Designing a nanobody against a BlaI/MecI/CopY family regulator

The chemical problem at this site is that greasy and charged groups sit side by side. The target, a BlaI/MecI/CopY family transcriptional regulator from Lachnospiraceae, presents strands where valine and isoleucine lie among aspartate, lysine and arginine, with helices nearby. A binder has to cover the hydrocarbon without burying polar groups that have no partner. All the structures and binding outcomes here are computer predictions, and none is a measurement.

Target sequence: MQTLTRKEEQIMQAVWQIGHPCLISEILKKDTTLKRNTVAPGIITLTKKGYLKVDSIGKSMTRTGRAYAPIVTQHAYDEQQKLIQCVVDSQTTKDGILNYIQLLIDTNQADDAFRANLKEKIEK

Starting nanobody (VHH): QVKLEESGGGLVQAGRSLRLSCAASEHLSSFIAVGWFRQAPGKERESVAVIITSSGKISYADSVKGRFTISRDNAKKTLYLQMNSLKPEDTAVYYCAADVPRPEPDFSWGQGTQVTVSS

This is the structural model for those sequences.
């Protein structure tokens, strides 16, 4: 999953909050600090990065437009950001990975399948 | 310039079928979406059927679902609309449309072909 710039993340936050396939005009209404000349090219980049897709052609009262839907969910993005943050906050990458595993355990996200796979890799 | 040329329109009795064709000047895969729109007298232009080229996802207007089928022949650069079980309410000018890959939607339109469905 490719990293996002600050503006790209801002666009994705608006898309996730809308919660349905959406037009650029709807993104601009959701976050009034965004400008059309930033959003339109940003969406092309986000599509190339695999975060967005063109879902359908929307039907406005006066024109047609592209409706965009997220490929990457907010949950999946947020979980990856937590892993990255654990690594950044740690003295070594290995410590960061261990801290992230501890976070999964502490938050009940380390199910039996995950634990079994982890144990198998450790015992090699 | 993208050029789109529709054909296959005409006068047809209700309950019959008609097939529209749209010849494009470029490969259909070069567009973000290709589709058919229609405009009845006194009404706004409305989407009939659209293909999103990257995914192959097809969308139909509710009024035509189960009766109309959009398809394409990429080798011939041609888009089709098979219209079965035609109704007088389907009477309209039918337009081929292509969404050119620009940051803003920039649709290219054909000149349109008249479909008239009589009782």
């Amino acid at each position: 999953m490719q990293t996002l710039t600050r503006k790209e993340e801002q666009i994705m936050q608006a898309v996730w909050q809308i919660g349905h396939p959406c037009l650029i005009s709807e993104i601009l209404k959701k976050d009034t600090t965004l400008k059309r000349n930033t959003v339109a090219p940003g969406i092309i980049t986000l599509t190339k990065k695999g975060y967005l897709k063109v879902d359908s052609i929307g039907k406005s009262m006066t024109r047609t437009g592209r409706a965009y839907a997220p490929i990457v969910t907010q949950h999946a993005y947020d979980e990856q950001q937590k892993l990255i943050q654990c690594v950044v906050d740690s003295q070594t990458t290995k410590d960061g990975i261990l801290n992230y595993i501890q976070l999964l355990i502490d938050t009940n996200q380390a199910d039996d399948a995950f634990r079994a796979n982890l144990k198998e890799k450790i015992e090699k | 310039q993208v050029k789109l040329e529709e054909s296959g329109g005409g006068l047809v009795q209700a309950g019959r079928s008609l097939r529209l064709s749209c010849a494009a000047s470029e490969h259909l895969s070069s567009f973000i979406a290709v589709g058919w729109f229609r405009q009845a007298p006194g009404k706004e232009r409305e989407s009939v059927a659209v293909i999103i080229t990257s995914s192959g996802k097809i969308s139909y207007a509710d009024s035509v679902k189960g009766r109309f089928t959009i398809s394409r022949d990429n080798a011939k650069k041609t888009l089709y609309l098979q219209m079965n079980s035609l109704k007088p309410e389907d009477t309209a000018v039918y337009y081929c449309a292509a969404d050119v890959p620009r940051p803003e939607p920039d649709f290219s339109w054909g000149q349109g072909t008249q479909v008239t469905v009589s009782s």

Numbering runs sequentially along each chain and follows no antibody scheme. In the starting model, the binder's A33, V50, I52 and F107 gather around target I57, while its CDR3 loop runs along target R66. Each design is made from, and compared with, the best one so far, which I call the working design.

1. The predicted binding change for S59Q+P105E is an increase. In CDR2, S59 has no steady contact, whereas the longer glutamine reaches target I57 and hydrogen-bonds to its backbone. In CDR3, P105 rests against target G65 and R66, while glutamate stays against R66 and hydrogen-bonds to its backbone and to target Y68. Elsewhere, binder E44 gains a salt bridge to target K59, and binder K57, P103 and E104 give up some contact. The new hydrogen bonds plausibly outweigh those losses, though this comparison cannot divide the credit between the swaps. Both enter the working design.

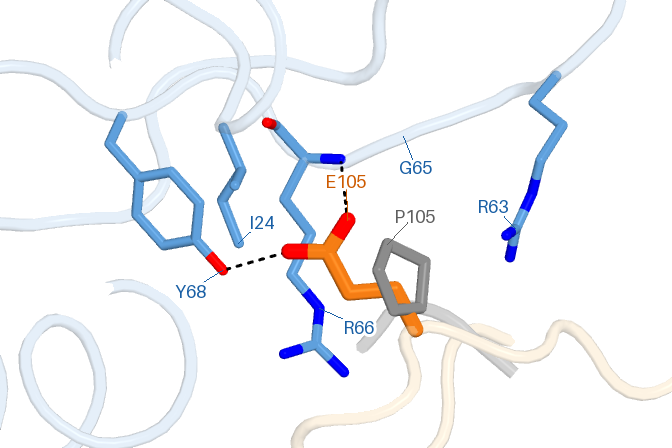
Binder swap P105E, with the old side chain in gray, the new one in orange, and target I24, R63, G65, R66 and Y68 in blue. In every panel, a dashed line is a polar contact in that particular model; the text goes by what most predictions agree on, which may be fewer bonds.

2. Predicted affinity for I32V is essentially unaltered. This CDR1 residue lies against target V54 and R66 as either isoleucine or valine. Both are branched hydrocarbons, and the extra carbon of isoleucine seems to add little. The working design keeps I32.

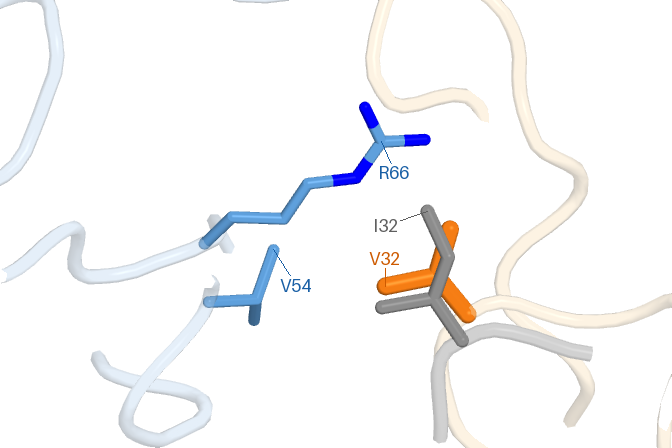
Binder swap I32V beside target V54 and R66.

3. From what the model says, A33E likely diminishes binding greatly. The CDR1 alanine sets its methyl group against target I57, and with glutamate there the nanobody cannot be placed reliably. My inference is that a long, charged side chain has neither room nor a polar partner in this hydrophobic spot. A33 stays.

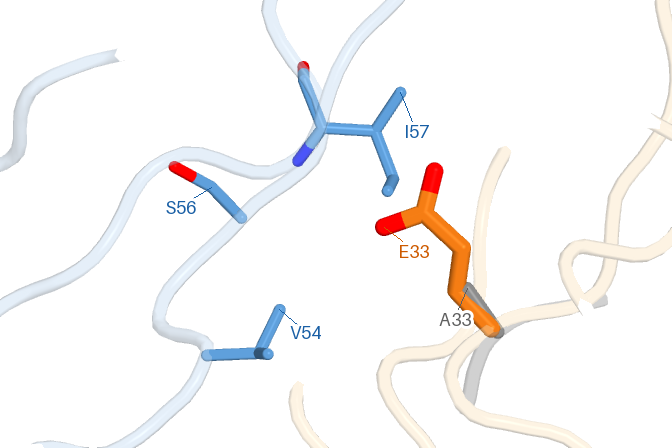
The A33E variant laid onto the earlier design's pose, with target V54, S56 and I57.

4. The computed binding change for F107L is negligible. In the working design this CDR3 phenylalanine touches target I57, while leucine touches target T64 instead. Trading one nonpolar contact for another appears to come out about even, so the ring may not be essential here. F107 is retained.

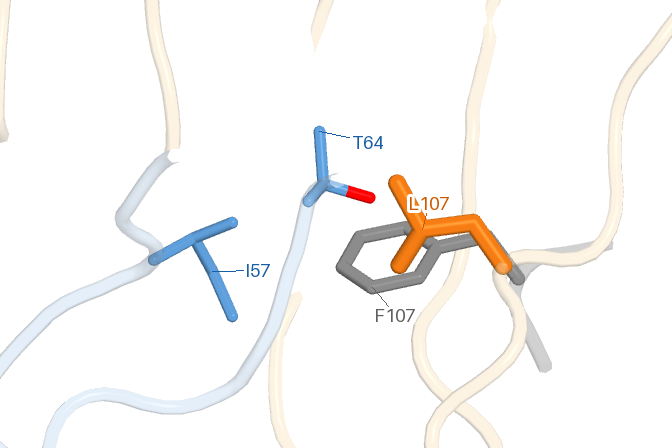
Binder swap F107L with target I57 and T64.

5. Modelled affinity for R102G is improved. This CDR3 position hydrogen-bonds to target R66 through its own backbone, so the bond survives the loss of the side chain. Next along the loop, P103 gains contact with target A40, and E104 gains a backbone hydrogen bond to target R63. Glycine may let the loop settle more comfortably, and removing a positive charge near target arginines could also help. G102 is carried forward.

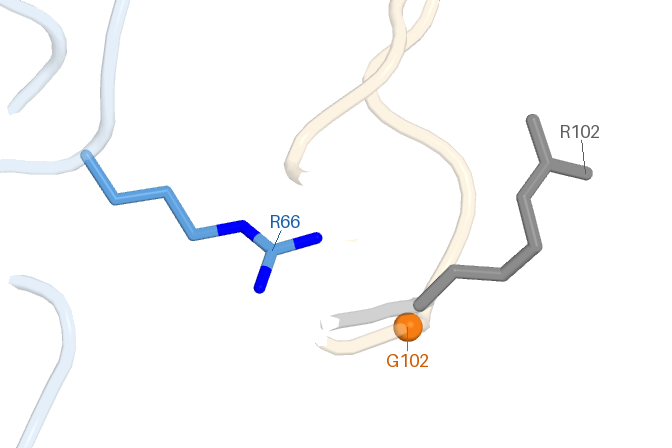
Binder swap R102G next to target R66.

6. Going by the model, D99H likely weakens binding by a wide margin. The CDR3 aspartate lies against target R66 and forms a salt bridge with it. Histidine touches target I57 and R66 but puts no polar bond in place of the bridge, and binder E104 loses its backbone bond to target R63. A bulky ring that merely leans on the arginine seems a poor substitute. The swap is dropped.

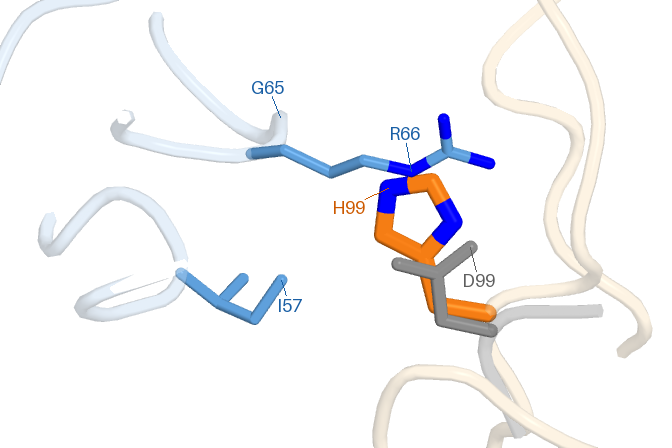
Binder swap D99H with target I57, G65 and R66.

7. The expected binding change for P101D is a decrease. Proline and aspartate both only graze target R66, so the differences lie further along CDR3: P103 leaves target A40, and E104 loses its backbone bond to target R63. Proline restricts the backbone, and it may be holding those neighbors in position. P101 remains.

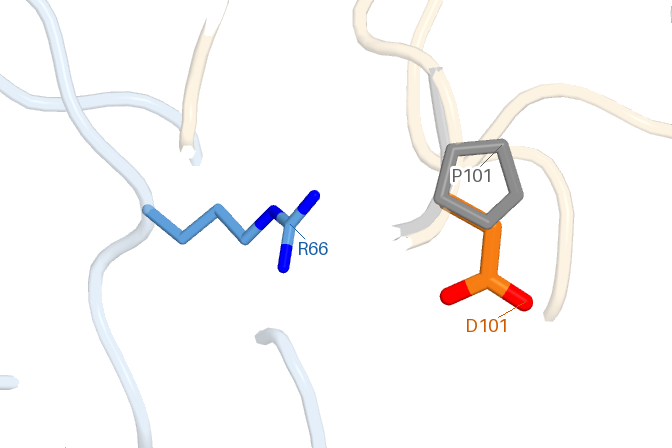
Binder swap P101D near target R66.

8. Predicted affinity for D99N is improved. Asparagine is nearly the same size as aspartate and still lies against target R66, with a neutral hydrogen bond replacing the salt bridge. Binder E104 loses its backbone bond to target R63, so the contacts alone do not explain the gain. One possibility is that an amide costs less to strip of water than a carboxylate, while still making the polar bond that histidine lacks. N99 joins the working design.

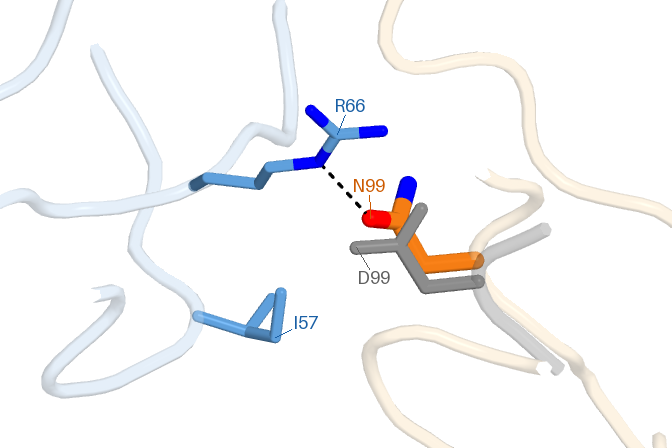
Binder swap D99N with target I57 and R66.

9. From what the model says, K57H+Q59I likely diminishes binding severely. In the working design's CDR2, K57 forms a salt bridge with target D55, and Q59 lies along target S56 and I57, bonding to the latter's backbone. The variant has no dependable binding geometry. Histidine is shorter than lysine and mostly neutral, and an isoleucine side chain cannot hydrogen-bond, so either swap or both could be responsible. Neither is kept.

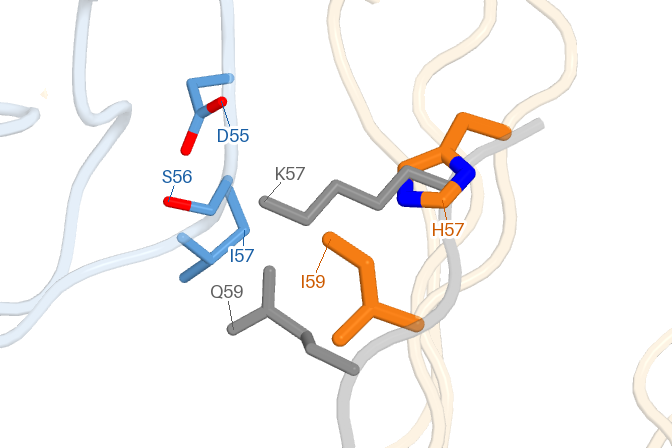
Binder swaps K57H+Q59I with target D55, S56 and I57.

10. The predicted binding change for I32F+P103K is a large decrease. Phenylalanine in CDR1 keeps contact with target R66 but loses V54. In CDR3, proline sits against the target's helical A40 and P41, whereas lysine only brushes target R66. The nanobody shifts: its I52 leaves target D55, and its E105 loses its hold on target R66. New contacts from binder E104 to target I24 and binder E105 to target R63 apparently do not compensate. Added bulk at either position could drive the shift, and both swaps are discarded.

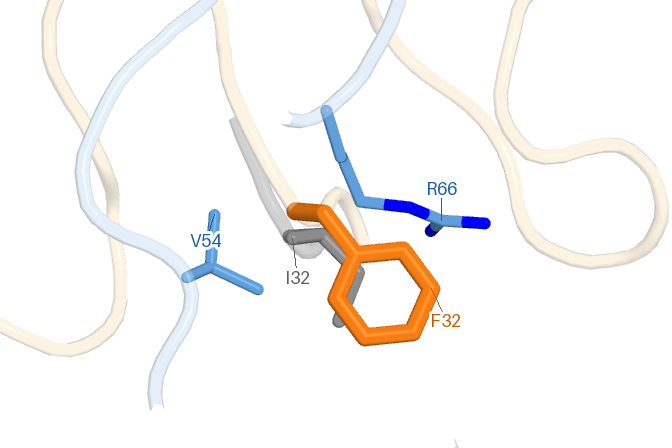
Binder swap I32F with target V54 and R66.

11. Computed affinity for N99W is badly compromised. Asparagine tucks against target R66 and hydrogen-bonds to it, while the tryptophan variant yields no trustworthy arrangement of the complex. Together with the histidine result, this suggests a tight space that suits a compact polar group and cannot comfortably take a ring. N99 stays.

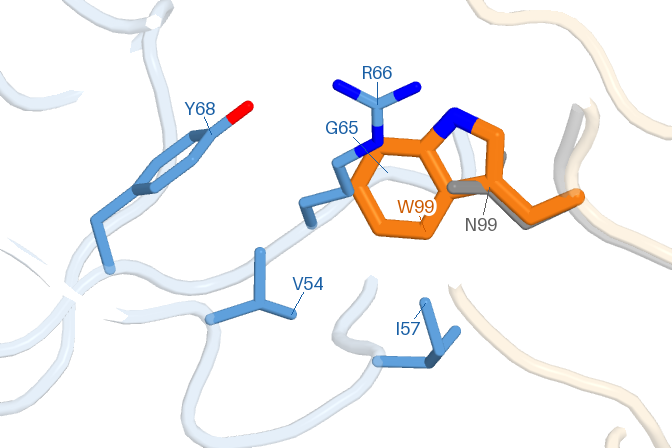
The N99W variant laid onto the earlier design's pose, with target V54, I57, G65, R66 and Y68.

12. According to the model, E105P likely diminishes binding sharply. Restoring the starting proline removes the hydrogen bonds to target Y68 and the R66 backbone, leaving only contact with target G65. In the framework, F37 loses target T64 and E44 loses its salt bridge to target K59, although CDR3 residue E104 regains one with target R36. This reversal isolates one swap from design 1 and shows that E105 matters in the present background, without telling us what Q59 adds. The glutamate is kept.

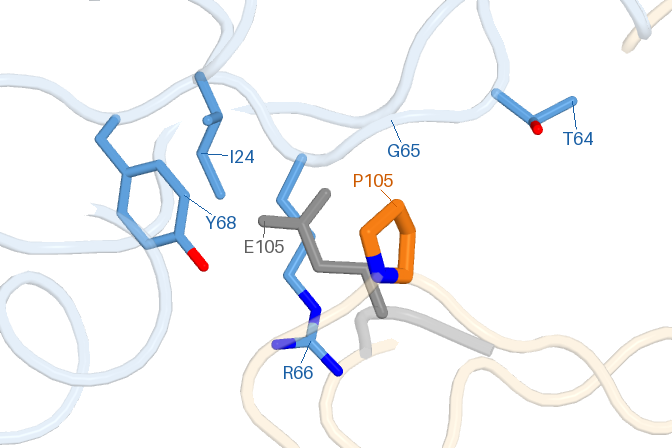
Binder swap E105P with target I24, T64, G65, R66 and Y68.

13. The modelled binding change for G102L+F107L is a steep decrease. Beforehand, G102 bonds through its backbone to target R66, and F107 contacts target I57 and T64. Afterwards the placement is too uncertain to read contacts from. F107L alone is about neutral in design 4, which casts suspicion on the leucine at 102, but the background has changed and the swaps may interact. The working design takes neither.

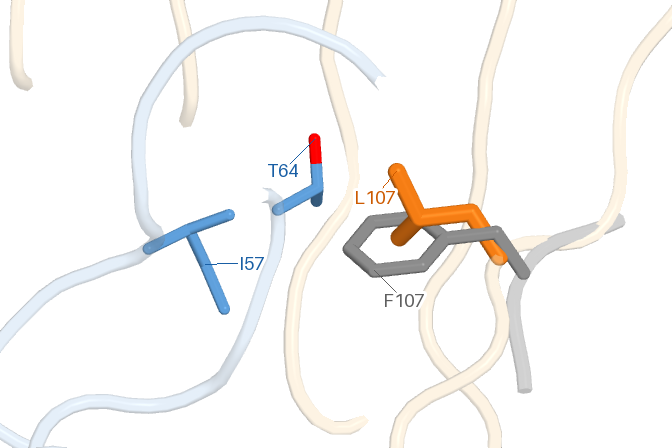
Binder swap F107L shown against target I57 and T64.

14. Expected affinity for G102S is compromised. Serine preserves the backbone hydrogen bond to target R66, and binder P103 even picks up target I44, so the contacts offer no clear cause. Since even a small, neutral side chain carries a cost, I suspect the loop prefers a backbone shape that glycine adopts most easily. G102 remains.

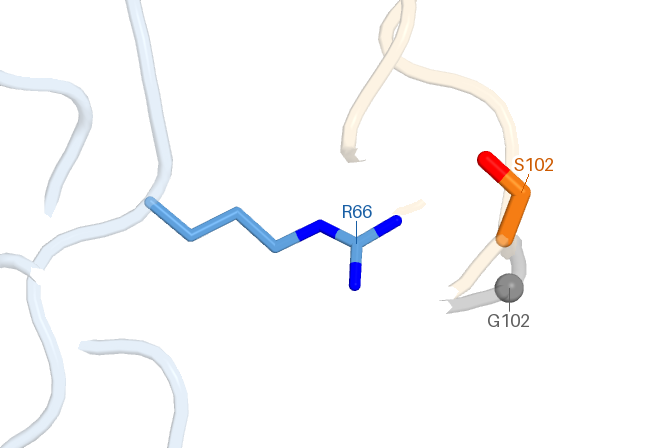
Binder swap G102S next to target R66.

15. From what the model says, P103V likely has little effect on binding. Valine covers target A40 and P41 just as proline does, and binder E104 recovers its backbone bond to target R63 with no evident benefit. This helical patch seems to accept a compact nonpolar side chain with or without the ring. The working design keeps P103.

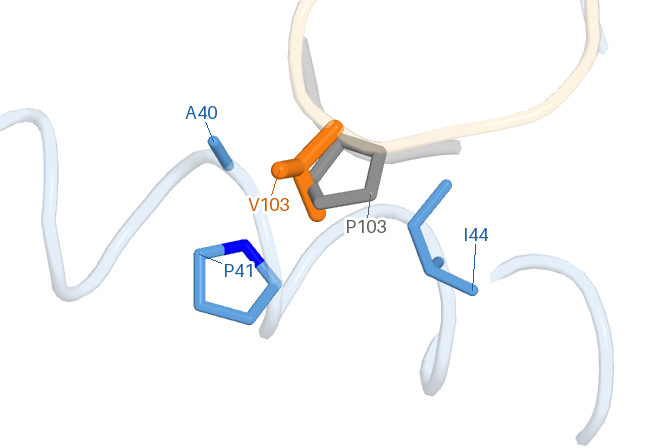
Binder swap P103V with target A40, P41 and I44.

16. The computed binding change for I52E+P101L is a large decrease. I52 in CDR2 lies across target V54, D55 and S56, while P101 in CDR3 hardly reaches target R66. The variant does not settle into a credible complex. Glutamate would put a negative charge beside target D55 in place of hydrocarbon, and leucine could loosen the loop, as design 7 suggests for the loss of this proline. The effects cannot be separated, and both swaps are dropped.

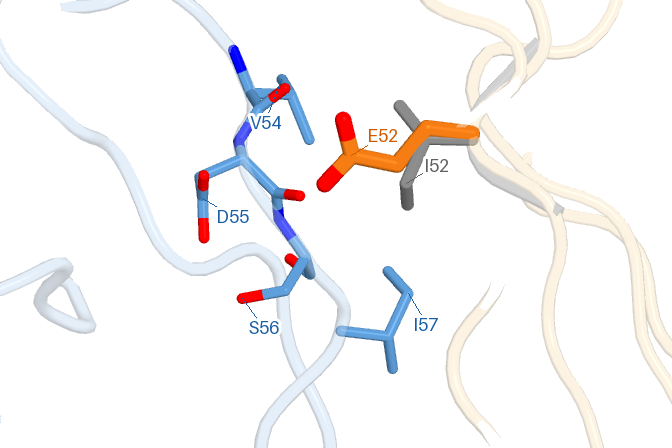
Binder swap I52E, with the variant laid onto the earlier design's pose beside target V54, D55, S56 and I57.

17. Predicted affinity for G102K is compromised. The backbone bond to target R66 persists again. Binder P103 gains target I44 and binder E104 bonds to target R63, while binder I52 loses target D55. Charge repulsion might contribute for lysine and arginine, but it cannot account for serine, so backbone freedom is the more consistent explanation. G102 stays.

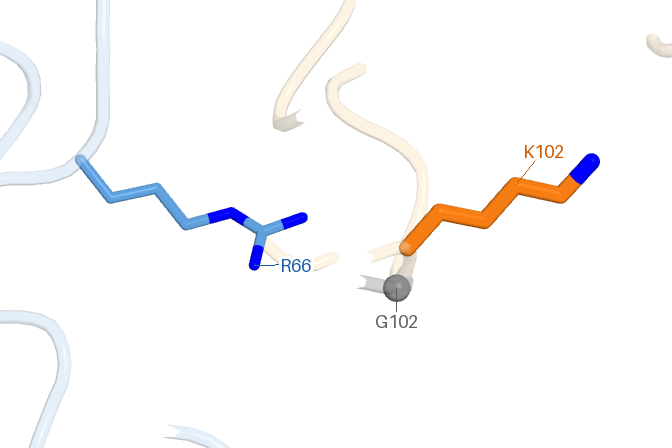
Binder swap G102K next to target R66.

18. Going by the model, V100I likely leaves binding about where it is. Either residue hydrogen-bonds to target R66 through the CDR3 backbone, an interaction that an extra side-chain carbon would not be expected to change. V100 is retained.

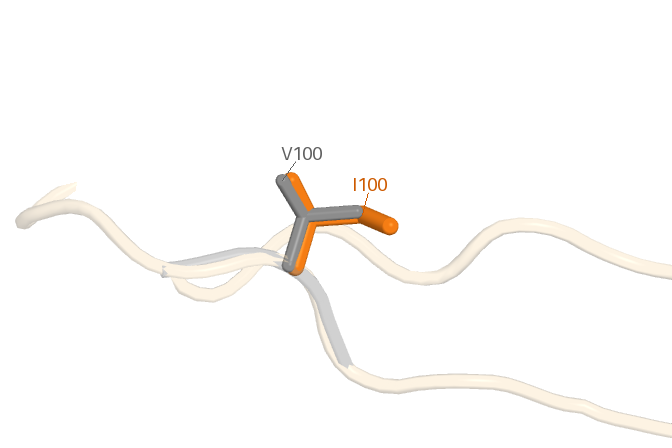
Binder swap V100I, with no target residue close enough to be drawn.

The best design overall is design 8, which carries S59Q+D99N+R102G+P105E. It is predicted to bind far better than the starting nanobody, with moderate confidence in the modelled interface.

Final sequence: QVKLEESGGGLVQAGRSLRLSCAASEHLSSFIAVGWFRQAPGKERESVAVIITSSGKIQYADSVKGRFTISRDNAKKTLYLQMNSLKPEDTAVYYCAANVPGPEEDFSWGQGTQVTVSS

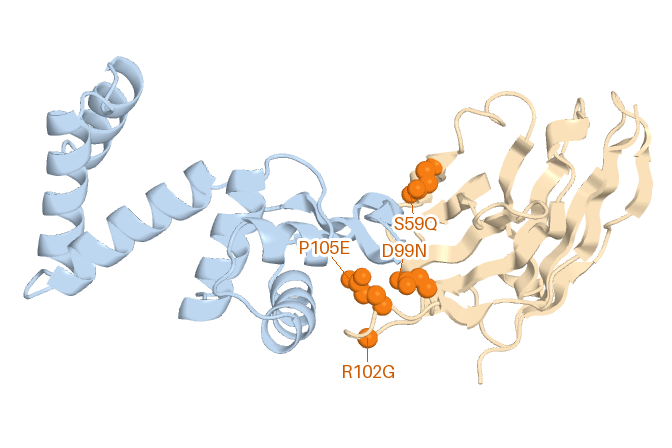
The whole final complex, with the target in pale blue, the binder in pale orange and the side chains that differ from the start as orange spheres.

The predictions favor a binder organized around target R66 and I57. For R66, they favor a CDR3 with a compact polar residue at 99, asparagine ahead of aspartate, backbone hydrogen bonds from 100 and 102, and a glutamate at 105 that also reaches target Y68. Proline at 101 and glycine at 102 are preferred, probably for loop shape, while either proline or valine at 103 covers target A40 and P41.

Along the target strand from V54 to K59, the favored binder supplies a small A33 and hydrophobic I32, V50, I52 and F107. Its polar K57, Q59 and E44 meet target D55, the I57 backbone and K59 respectively, though none of these binder residues is tested alone. Conservative nonpolar swaps at binder positions 32, 100, 103 and 107 are individually tolerated without a predicted gain.

The predictions argue against glutamate at binder position 33, rings at 99, aspartate at 101, any of the tested side chains at 102, and proline at 105. With less certainty, because the evidence comes from paired swaps, they also discourage a charge at 52, bulkier residues at 32 and 103, and giving up the polar contacts at 57 and 59.